Researcher: The target is a type II toxin-antitoxin system PemK/MazF family toxin from a Gemmatimonadota bacterium.

Target sequence: MRQFDDDRGDPWVASVAEEDGGDYKGRFYLVLEGGGANRGHPAVALTDVRWNSLKTARRTLGTMSGVELRRRLRSALGRSRAP

Starting nanobody: QVQLVESGGGLVQAGDSLRLSCAASGRTSSILYIAWFRQAPGKEREFVAAISWRLGITYYADSVRGRFTISKDNAKNTVNLRMNSLKSEDTAIYYCAALVYTDGPISFDESNFNYWGQGTQVTVSS

Modeller: Every structure and change in binding described here is computed, and none is measured.

Researcher: Numbering each chain sequentially, what does Gly104Arg in the nanobody's CDR3 do?

Modeller: It is predicted to weaken binding. Gly104 makes a backbone-to-backbone hydrogen bond with target Ala45, whereas arginine finds no lasting partner. The close backbone approach may depend on having no side chain here. We stay with the starting design.

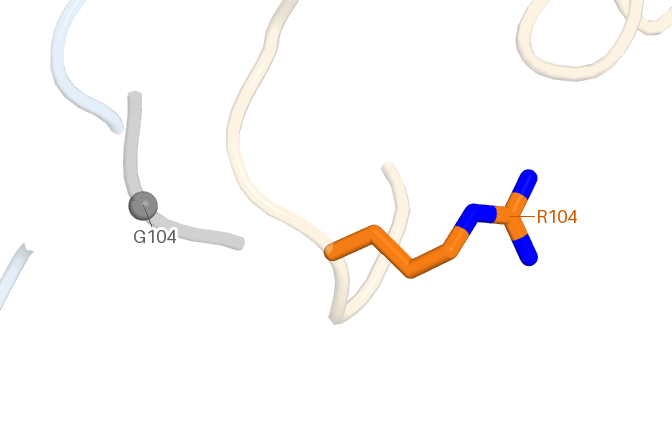
Gly104Arg, with the old binder overlaid on the new pose and no target residue near enough to draw; close-ups show old side chains in gray, new ones in orange and target residues in blue. These views use one predicted model apiece and draw its polar contacts as dashes; the description keeps to bonds found in a majority of the models.

Researcher: What about Phe108Leu, also in CDR3?

Modeller: This variant is superior by the score and becomes the working design. Phe108 rests against target Pro42, and the smaller leucine gives up that contact. Elsewhere, binder Gln1 and Arg27 gain hydrogen bonds to target Asp20 and Gly21, while binder Tyr59 loses one to target Glu33. The contacts offer no clear reason for the gain.

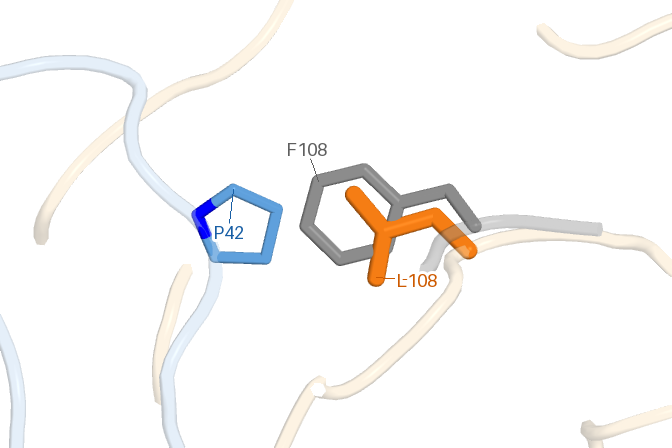
Phe108Leu beside target Pro42.

Researcher: And Ser30Pro in CDR1?

Modeller: Predicted binding weakens sharply. Ser30 lies against target Asp20, but with proline no reliable complex emerges. Proline restricts the backbone and removes both the hydroxyl and the amide hydrogen, any of which could matter beside this acidic stretch. We keep serine.

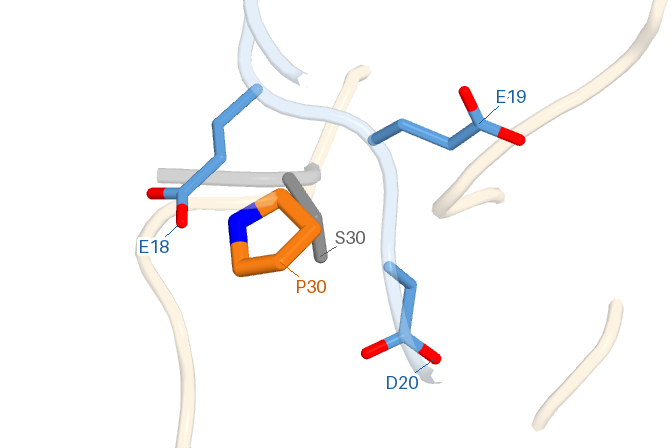
Ser30Pro with target Glu18, Glu19 and Asp20.

Researcher: How does Ser52Ala in CDR2 fare?

Modeller: It is far inferior by the score, so Ser52 stays. Serine hydrogen-bonds to target Glu33, which alanine only grazes, and some hydrogen bonds from the other loops also disappear. Since the swap removes just a hydroxyl, that carboxylate probably needs a donor here.

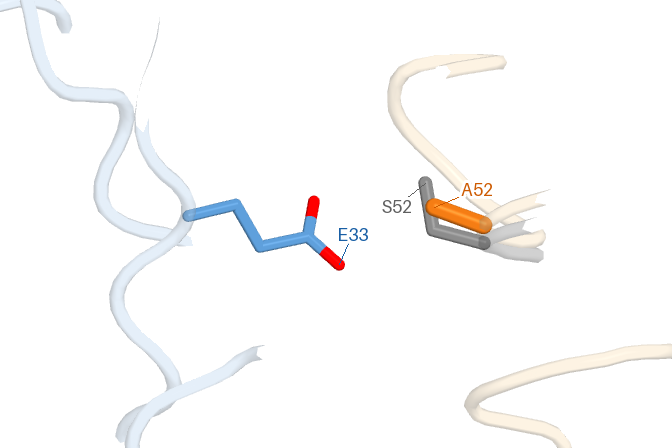
Ser52Ala next to target Glu33.

Researcher: Back in CDR3, what happens with Asp103Gly?

Modeller: The swap is predicted to strengthen binding, and it joins Leu108 in the working design. Asp103 touches and hydrogen-bonds to target Thr47, while glycine holds no stable contact. However, binder Leu32 now meets target Val31, and binder Ser30 and Tyr59 bond to the backbones of target Glu18 and Arg39. A more flexible loop, or one less negative charge near an acidic surface, may let the rest settle better.

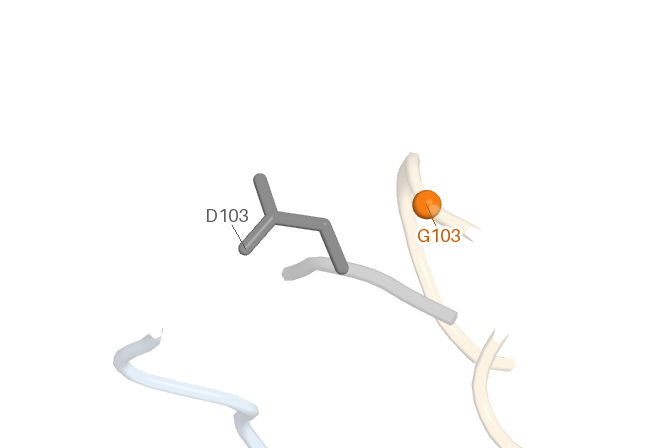
Asp103Gly, with the old binder overlaid on the new pose and no target residue within drawing range.

Researcher: What does Leu32Ile do in CDR1?

Modeller: Predicted binding is essentially unchanged. Leucine sits against target Val31, while isoleucine lightly brushes Ala17, Tyr29, Val31 and Ala43 on the target. This largely nonpolar patch seems to accept either shape at that size. The working design retains leucine.

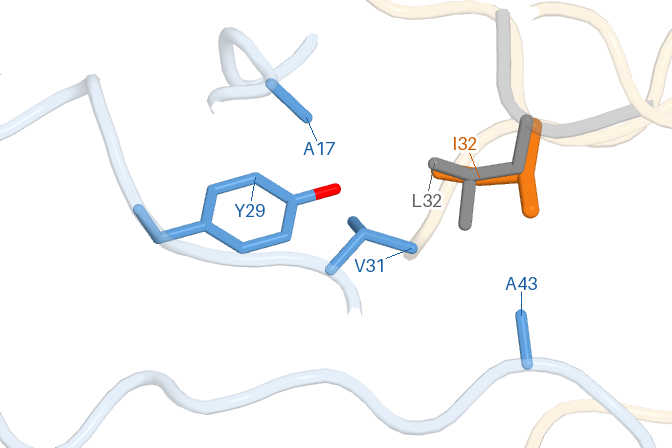
Leu32Ile among target Ala17, Tyr29, Val31 and Ala43.

Researcher: What about Val100Lys in CDR3?

Modeller: It is predicted to weaken binding greatly. Val100 nestles against target Asp20, and the lysine variant has no dependable placement on the target. A positive charge beside aspartate looks attractive, but the long chain may not fit where compact valine does. Valine remains.

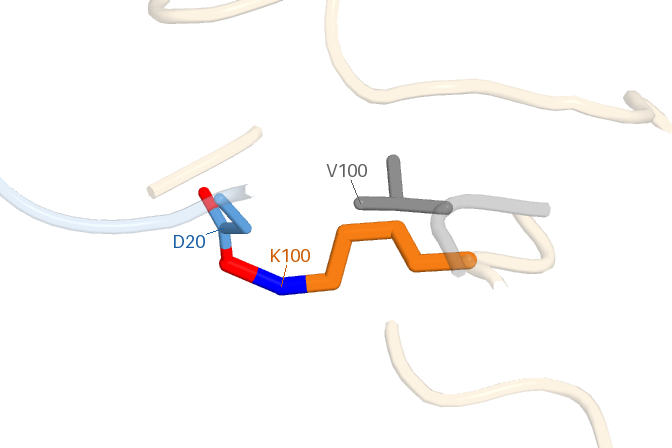
Val100Lys near target Asp20.

Researcher: Take Tyr33Ala/Arg54Tyr, spanning CDR1 and CDR2.

Modeller: The pair is much inferior by the score and is dropped. Binder Tyr33 covers target Ala43 and hydrogen-bonds to its backbone, whereas alanine only contacts target Pro42. Binder Arg54 touches target Ala17 and bonds to the Val16 backbone. Tyrosine keeps both and adds target Met1, Ser15, Val31 and Glu33. Losing Tyr33 might outweigh that broader coverage, but the two swaps cannot be separated here.

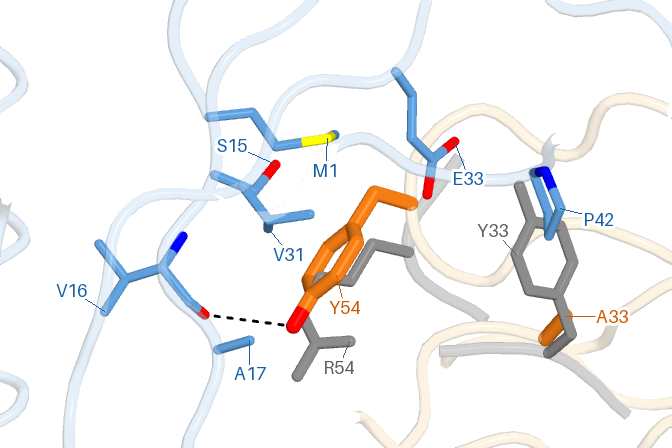
Tyr33Ala/Arg54Tyr with target Met1, Ser15, Val16, Ala17, Val31, Glu33 and Pro42.

Researcher: Returning to CDR1, how about Leu32Phe?

Modeller: A large loss of binding is predicted. Leucine contacts target Val31, but phenylalanine yields no trustworthy complex. Given that isoleucine is tolerated, the likely problem is fitting a larger, rigid ring into this space. We keep Leu32.

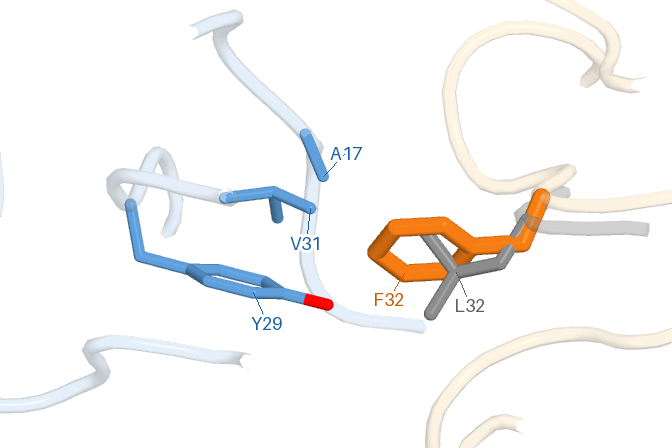
Leu32Phe beside target Ala17, Tyr29 and Val31.

Researcher: And Tyr101Met in CDR3?

Modeller: By the score, it is far inferior. Tyr101 lies across target Tyr29, Ala45 and Thr47. Methionine reaches target Glu19, Tyr29 and Thr47, and the contact between binder Leu32 and target Val31 disappears. A flexible chain probably cannot replace the ring's broad, flat surface, so tyrosine stays.

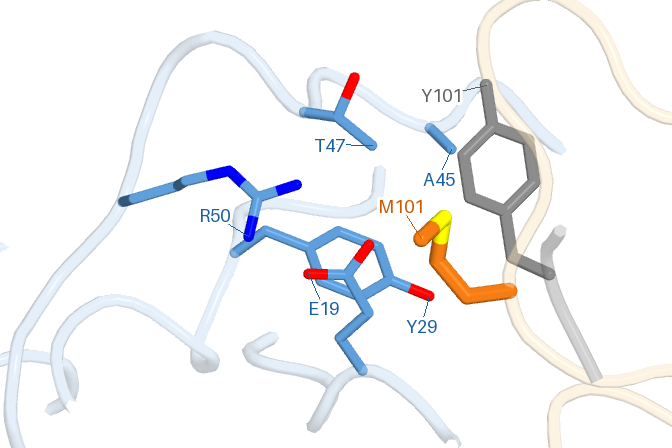
Tyr101Met with target Glu19, Tyr29, Ala45, Thr47 and Arg50.

Researcher: What is the effect of Ser29Lys in CDR1?

Modeller: It is predicted to weaken binding substantially. Binder Ser29 holds target Glu18 through both a backbone pairing and a further hydrogen bond. Lysine merely leans on that glutamate, forming no salt bridge. Close hydrogen bonding seems to matter more here than opposite charge, and serine is retained.

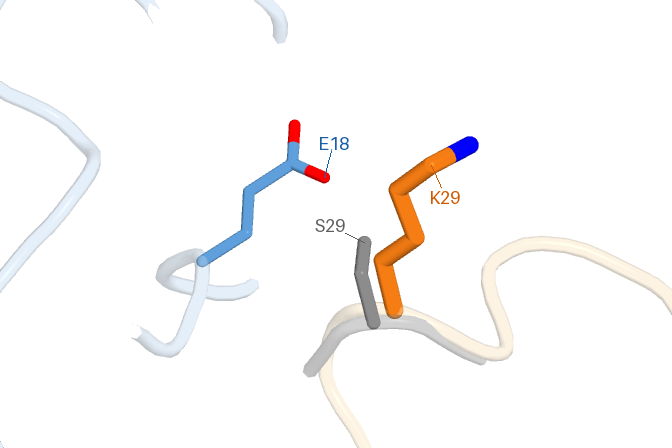
Ser29Lys against target Glu18.

Researcher: How does Tyr101Gln compare with the working design?

Modeller: It is also far inferior by the score, and we leave it behind. Glutamine touches the same target residues as tyrosine: Tyr29, Ala45 and Thr47. Yet binder Leu32 again loses target Val31. As with methionine, reaching the patch seems insufficient without an aromatic ring to fill it.

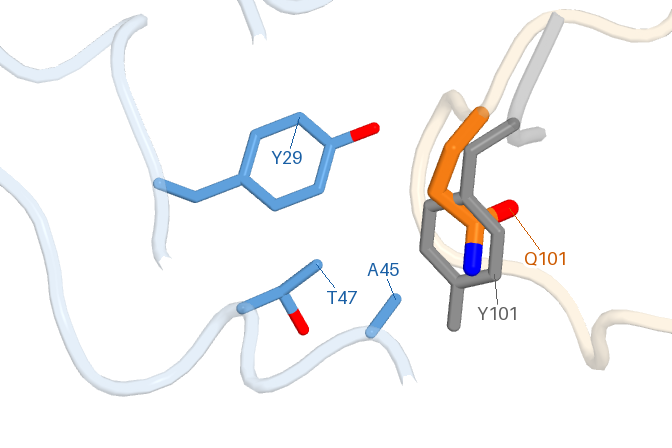
Tyr101Gln with target Tyr29, Ala45 and Thr47.

Researcher: What about Ser30Pro/Tyr101Arg together?

Modeller: Predicted binding falls steeply, so neither is adopted. Binder Ser30 at this stage bonds to the backbones of target Glu18 and Glu19, and Tyr101 covers its usual patch. The double variant has no credible bound arrangement. Proline alone has that effect in an earlier design, so this says little about arginine.

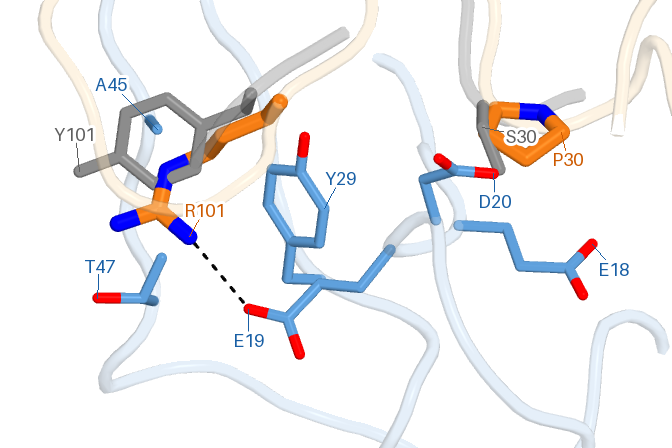
Ser30Pro/Tyr101Arg with target Glu18, Glu19, Asp20, Tyr29, Ala45 and Thr47.

Researcher: In CDR2, what does Leu55Val/Ile57Tyr do?

Modeller: Together they are predicted to strengthen binding, and both enter the working design. Valine keeps leucine's contacts with target Val13 and Glu33 but lets go of Met1. Ile57 touches only target Arg39, while tyrosine spreads over Glu33, Gly34, Gly35 and Arg39. Glycines leave backbone exposed for a flat ring to lie on, which may help, though neither swap is tested alone.

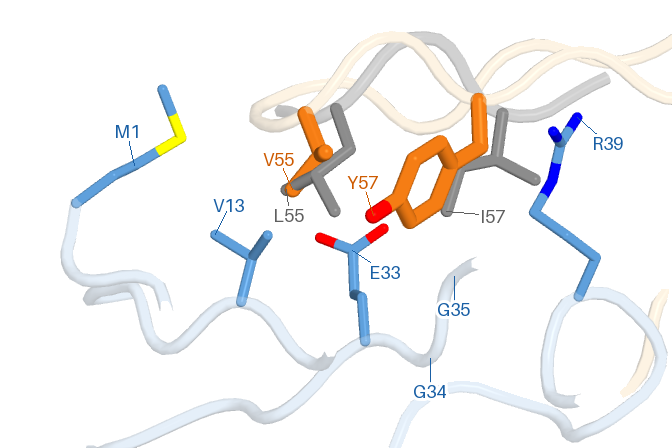
Leu55Val/Ile57Tyr with target Met1, Val13, Glu33, Gly34, Gly35 and Arg39.

Researcher: How about Ser29Trp in CDR1?

Modeller: That variant is inferior by the score. Tryptophan preserves the backbone pairing with target Glu18 and presses against Glu18 and Leu54 of the target, but loses serine's other hydrogen bond. Binder Arg54 also slips off target Val16 and Ala17. As with lysine, added bulk apparently fails to replace the hydroxyl, so Ser29 stays.

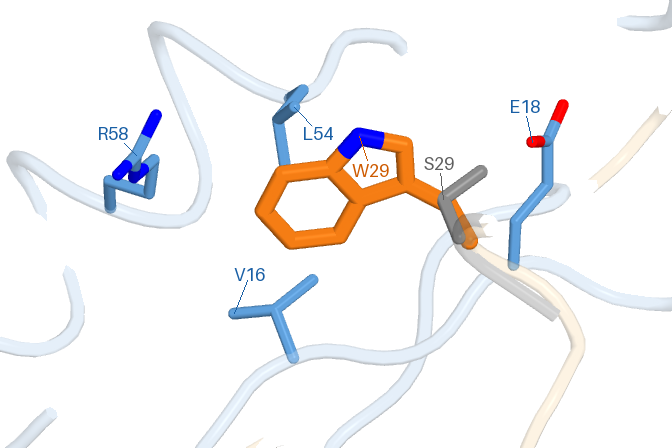
Ser29Trp with target Val16, Glu18, Leu54 and Arg58.

Researcher: And Tyr57Arg in CDR2?

Modeller: Binding is predicted to weaken. Arginine touches target Gly34 and hydrogen-bonds to its backbone, but abandons tyrosine's contacts with target Glu33, Gly35 and Arg39. This suggests that broad coverage is worth more than the new bond, and the positive charge may sit poorly near Arg39. We keep Tyr57.

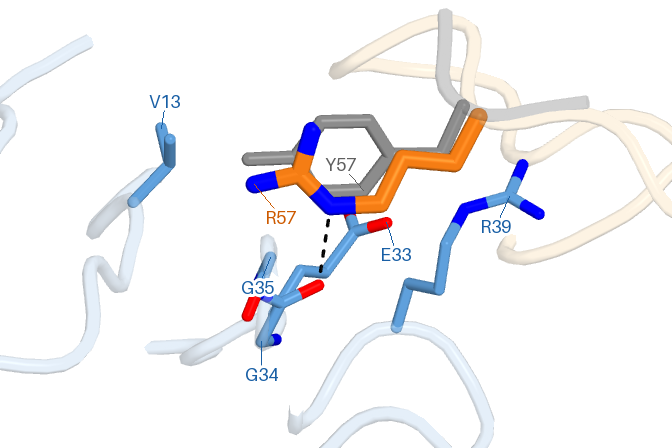
Tyr57Arg with target Val13, Glu33, Gly34, Gly35 and Arg39.

Researcher: What comes of Arg27Lys/Ser30His in CDR1?

Modeller: The combination is markedly inferior by the score and is set aside. Binder Arg27, despite lying near the target's own Arg27, forms a salt bridge with target Glu18 and bonds to the backbones of Glu19, Gly21 and Gly22. Lysine makes only a salt bridge to target Asp20. Histidine extends serine's Asp20 contact to Glu18 and Glu19 and adds a hydrogen bond to Asp20. Losing arginine's network is a plausible cause, but histidine could contribute too.

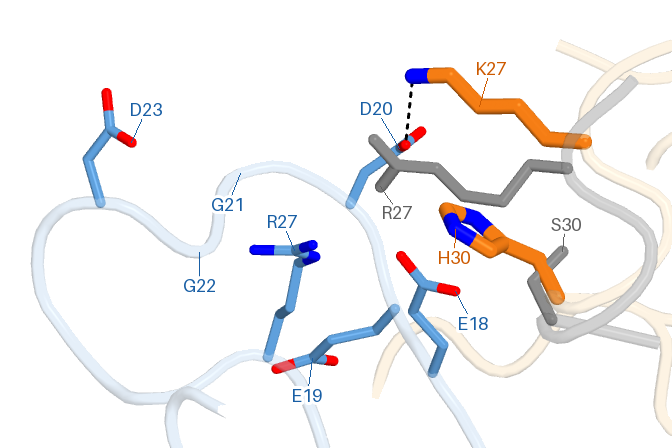
Arg27Lys/Ser30His with target Glu18, Glu19, Asp20, Gly21, Gly22, Asp23 and Arg27.

Researcher: What about Arg54Ser in CDR2?

Modeller: By the score, the two designs are about level. Arginine runs along target Ser15, Val16 and Ala17 and bonds to the Val16 backbone. Serine only skims the surface, while binder Val55 picks up target Met1. Arginine's contacts therefore seem dispensable, although the working design keeps it.

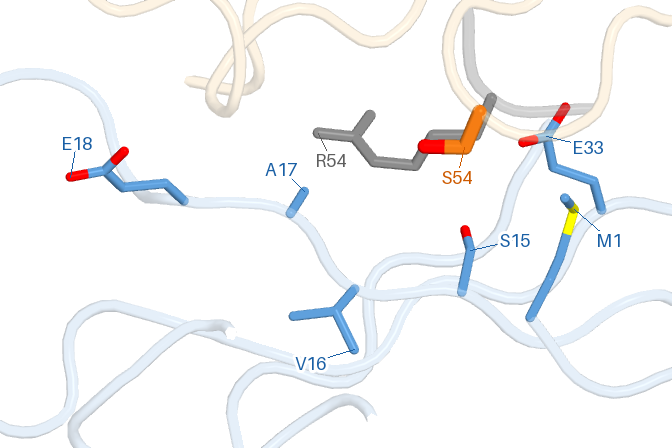
Arg54Ser with target Met1, Ser15, Val16, Ala17, Glu18 and Glu33.

Researcher: With the current CDR2, how does Tyr101Met fare?

Modeller: Again it is predicted to weaken binding severely. Methionine keeps target Tyr29 and Ala45 but trades Thr47 for Glu19. A similar loss in two backgrounds supports the inference that the ring matters, and Tyr101 remains.

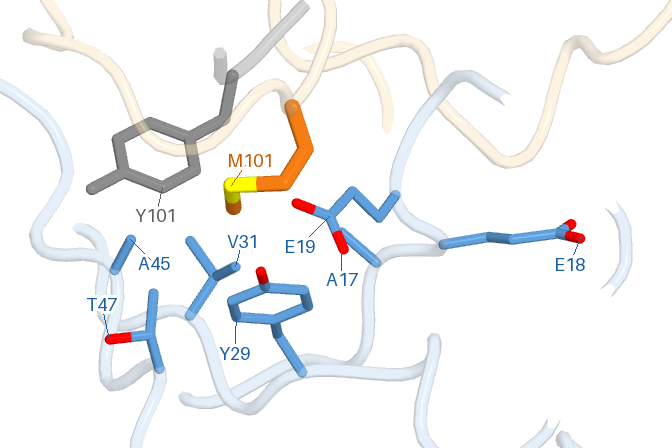
Tyr101Met with target Ala17, Glu18, Glu19, Tyr29, Val31, Ala45 and Thr47.

Researcher: Which design is best overall?

Modeller: The one carrying Leu55Val/Ile57Tyr/Asp103Gly/Phe108Leu. It is far superior to the start by the score, and its interface is predicted with confidence.

Its sequence is: QVQLVESGGGLVQAGDSLRLSCAASGRTSSILYIAWFRQAPGKEREFVAAISWRVGYTYYADSVRGRFTISKDNAKNTVNLRMNSLKSEDTAIYYCAALVYTGGPISLDESNFNYWGQGTQVTVSS

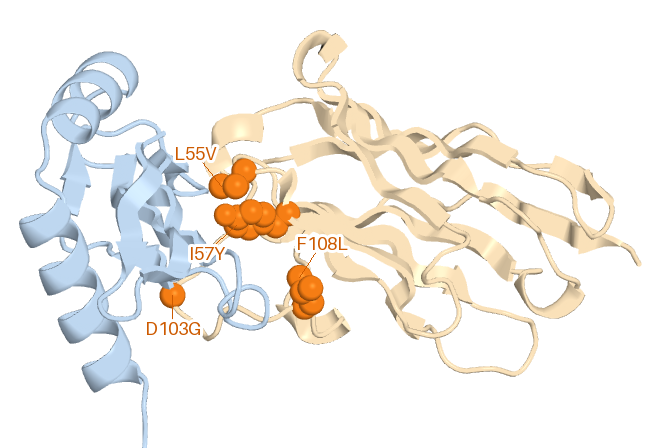
The whole final complex, with the target pale blue, the binder pale orange and the side chains that differ from the start as orange spheres.

Researcher: What does this target want from a binder?

Modeller: Along the target's acidic stretch from Glu18 to Asp20, the predictions favor well-placed hydrogen bonds and compact neighbours: binder Arg27, Ser29, Ser30 and Val100. Target Glu33 appears to need the hydroxyl of binder Ser52.

They also favor tyrosine at binder position 101, over target Tyr29, Ala45 and Thr47, and at 57, paired with Val55, over the target's glycine loop. Position 32 suits leucine or isoleucine near target Val31. Binder Tyr33 is worth keeping against target Ala43, though its role is not isolated. In CDR3, glycine is preferred at 103 and 104 and leucine at 108, while position 54 in CDR2 accepts arginine or serine.

The predictions argue against proline at binder position 30, phenylalanine at 32, bulky residues at 29 and flexible replacements for Tyr101. They also discourage adding positive charge simply because the target is acidic nearby: lysine at 29 or 100 and arginine at 57 are all predicted to weaken binding.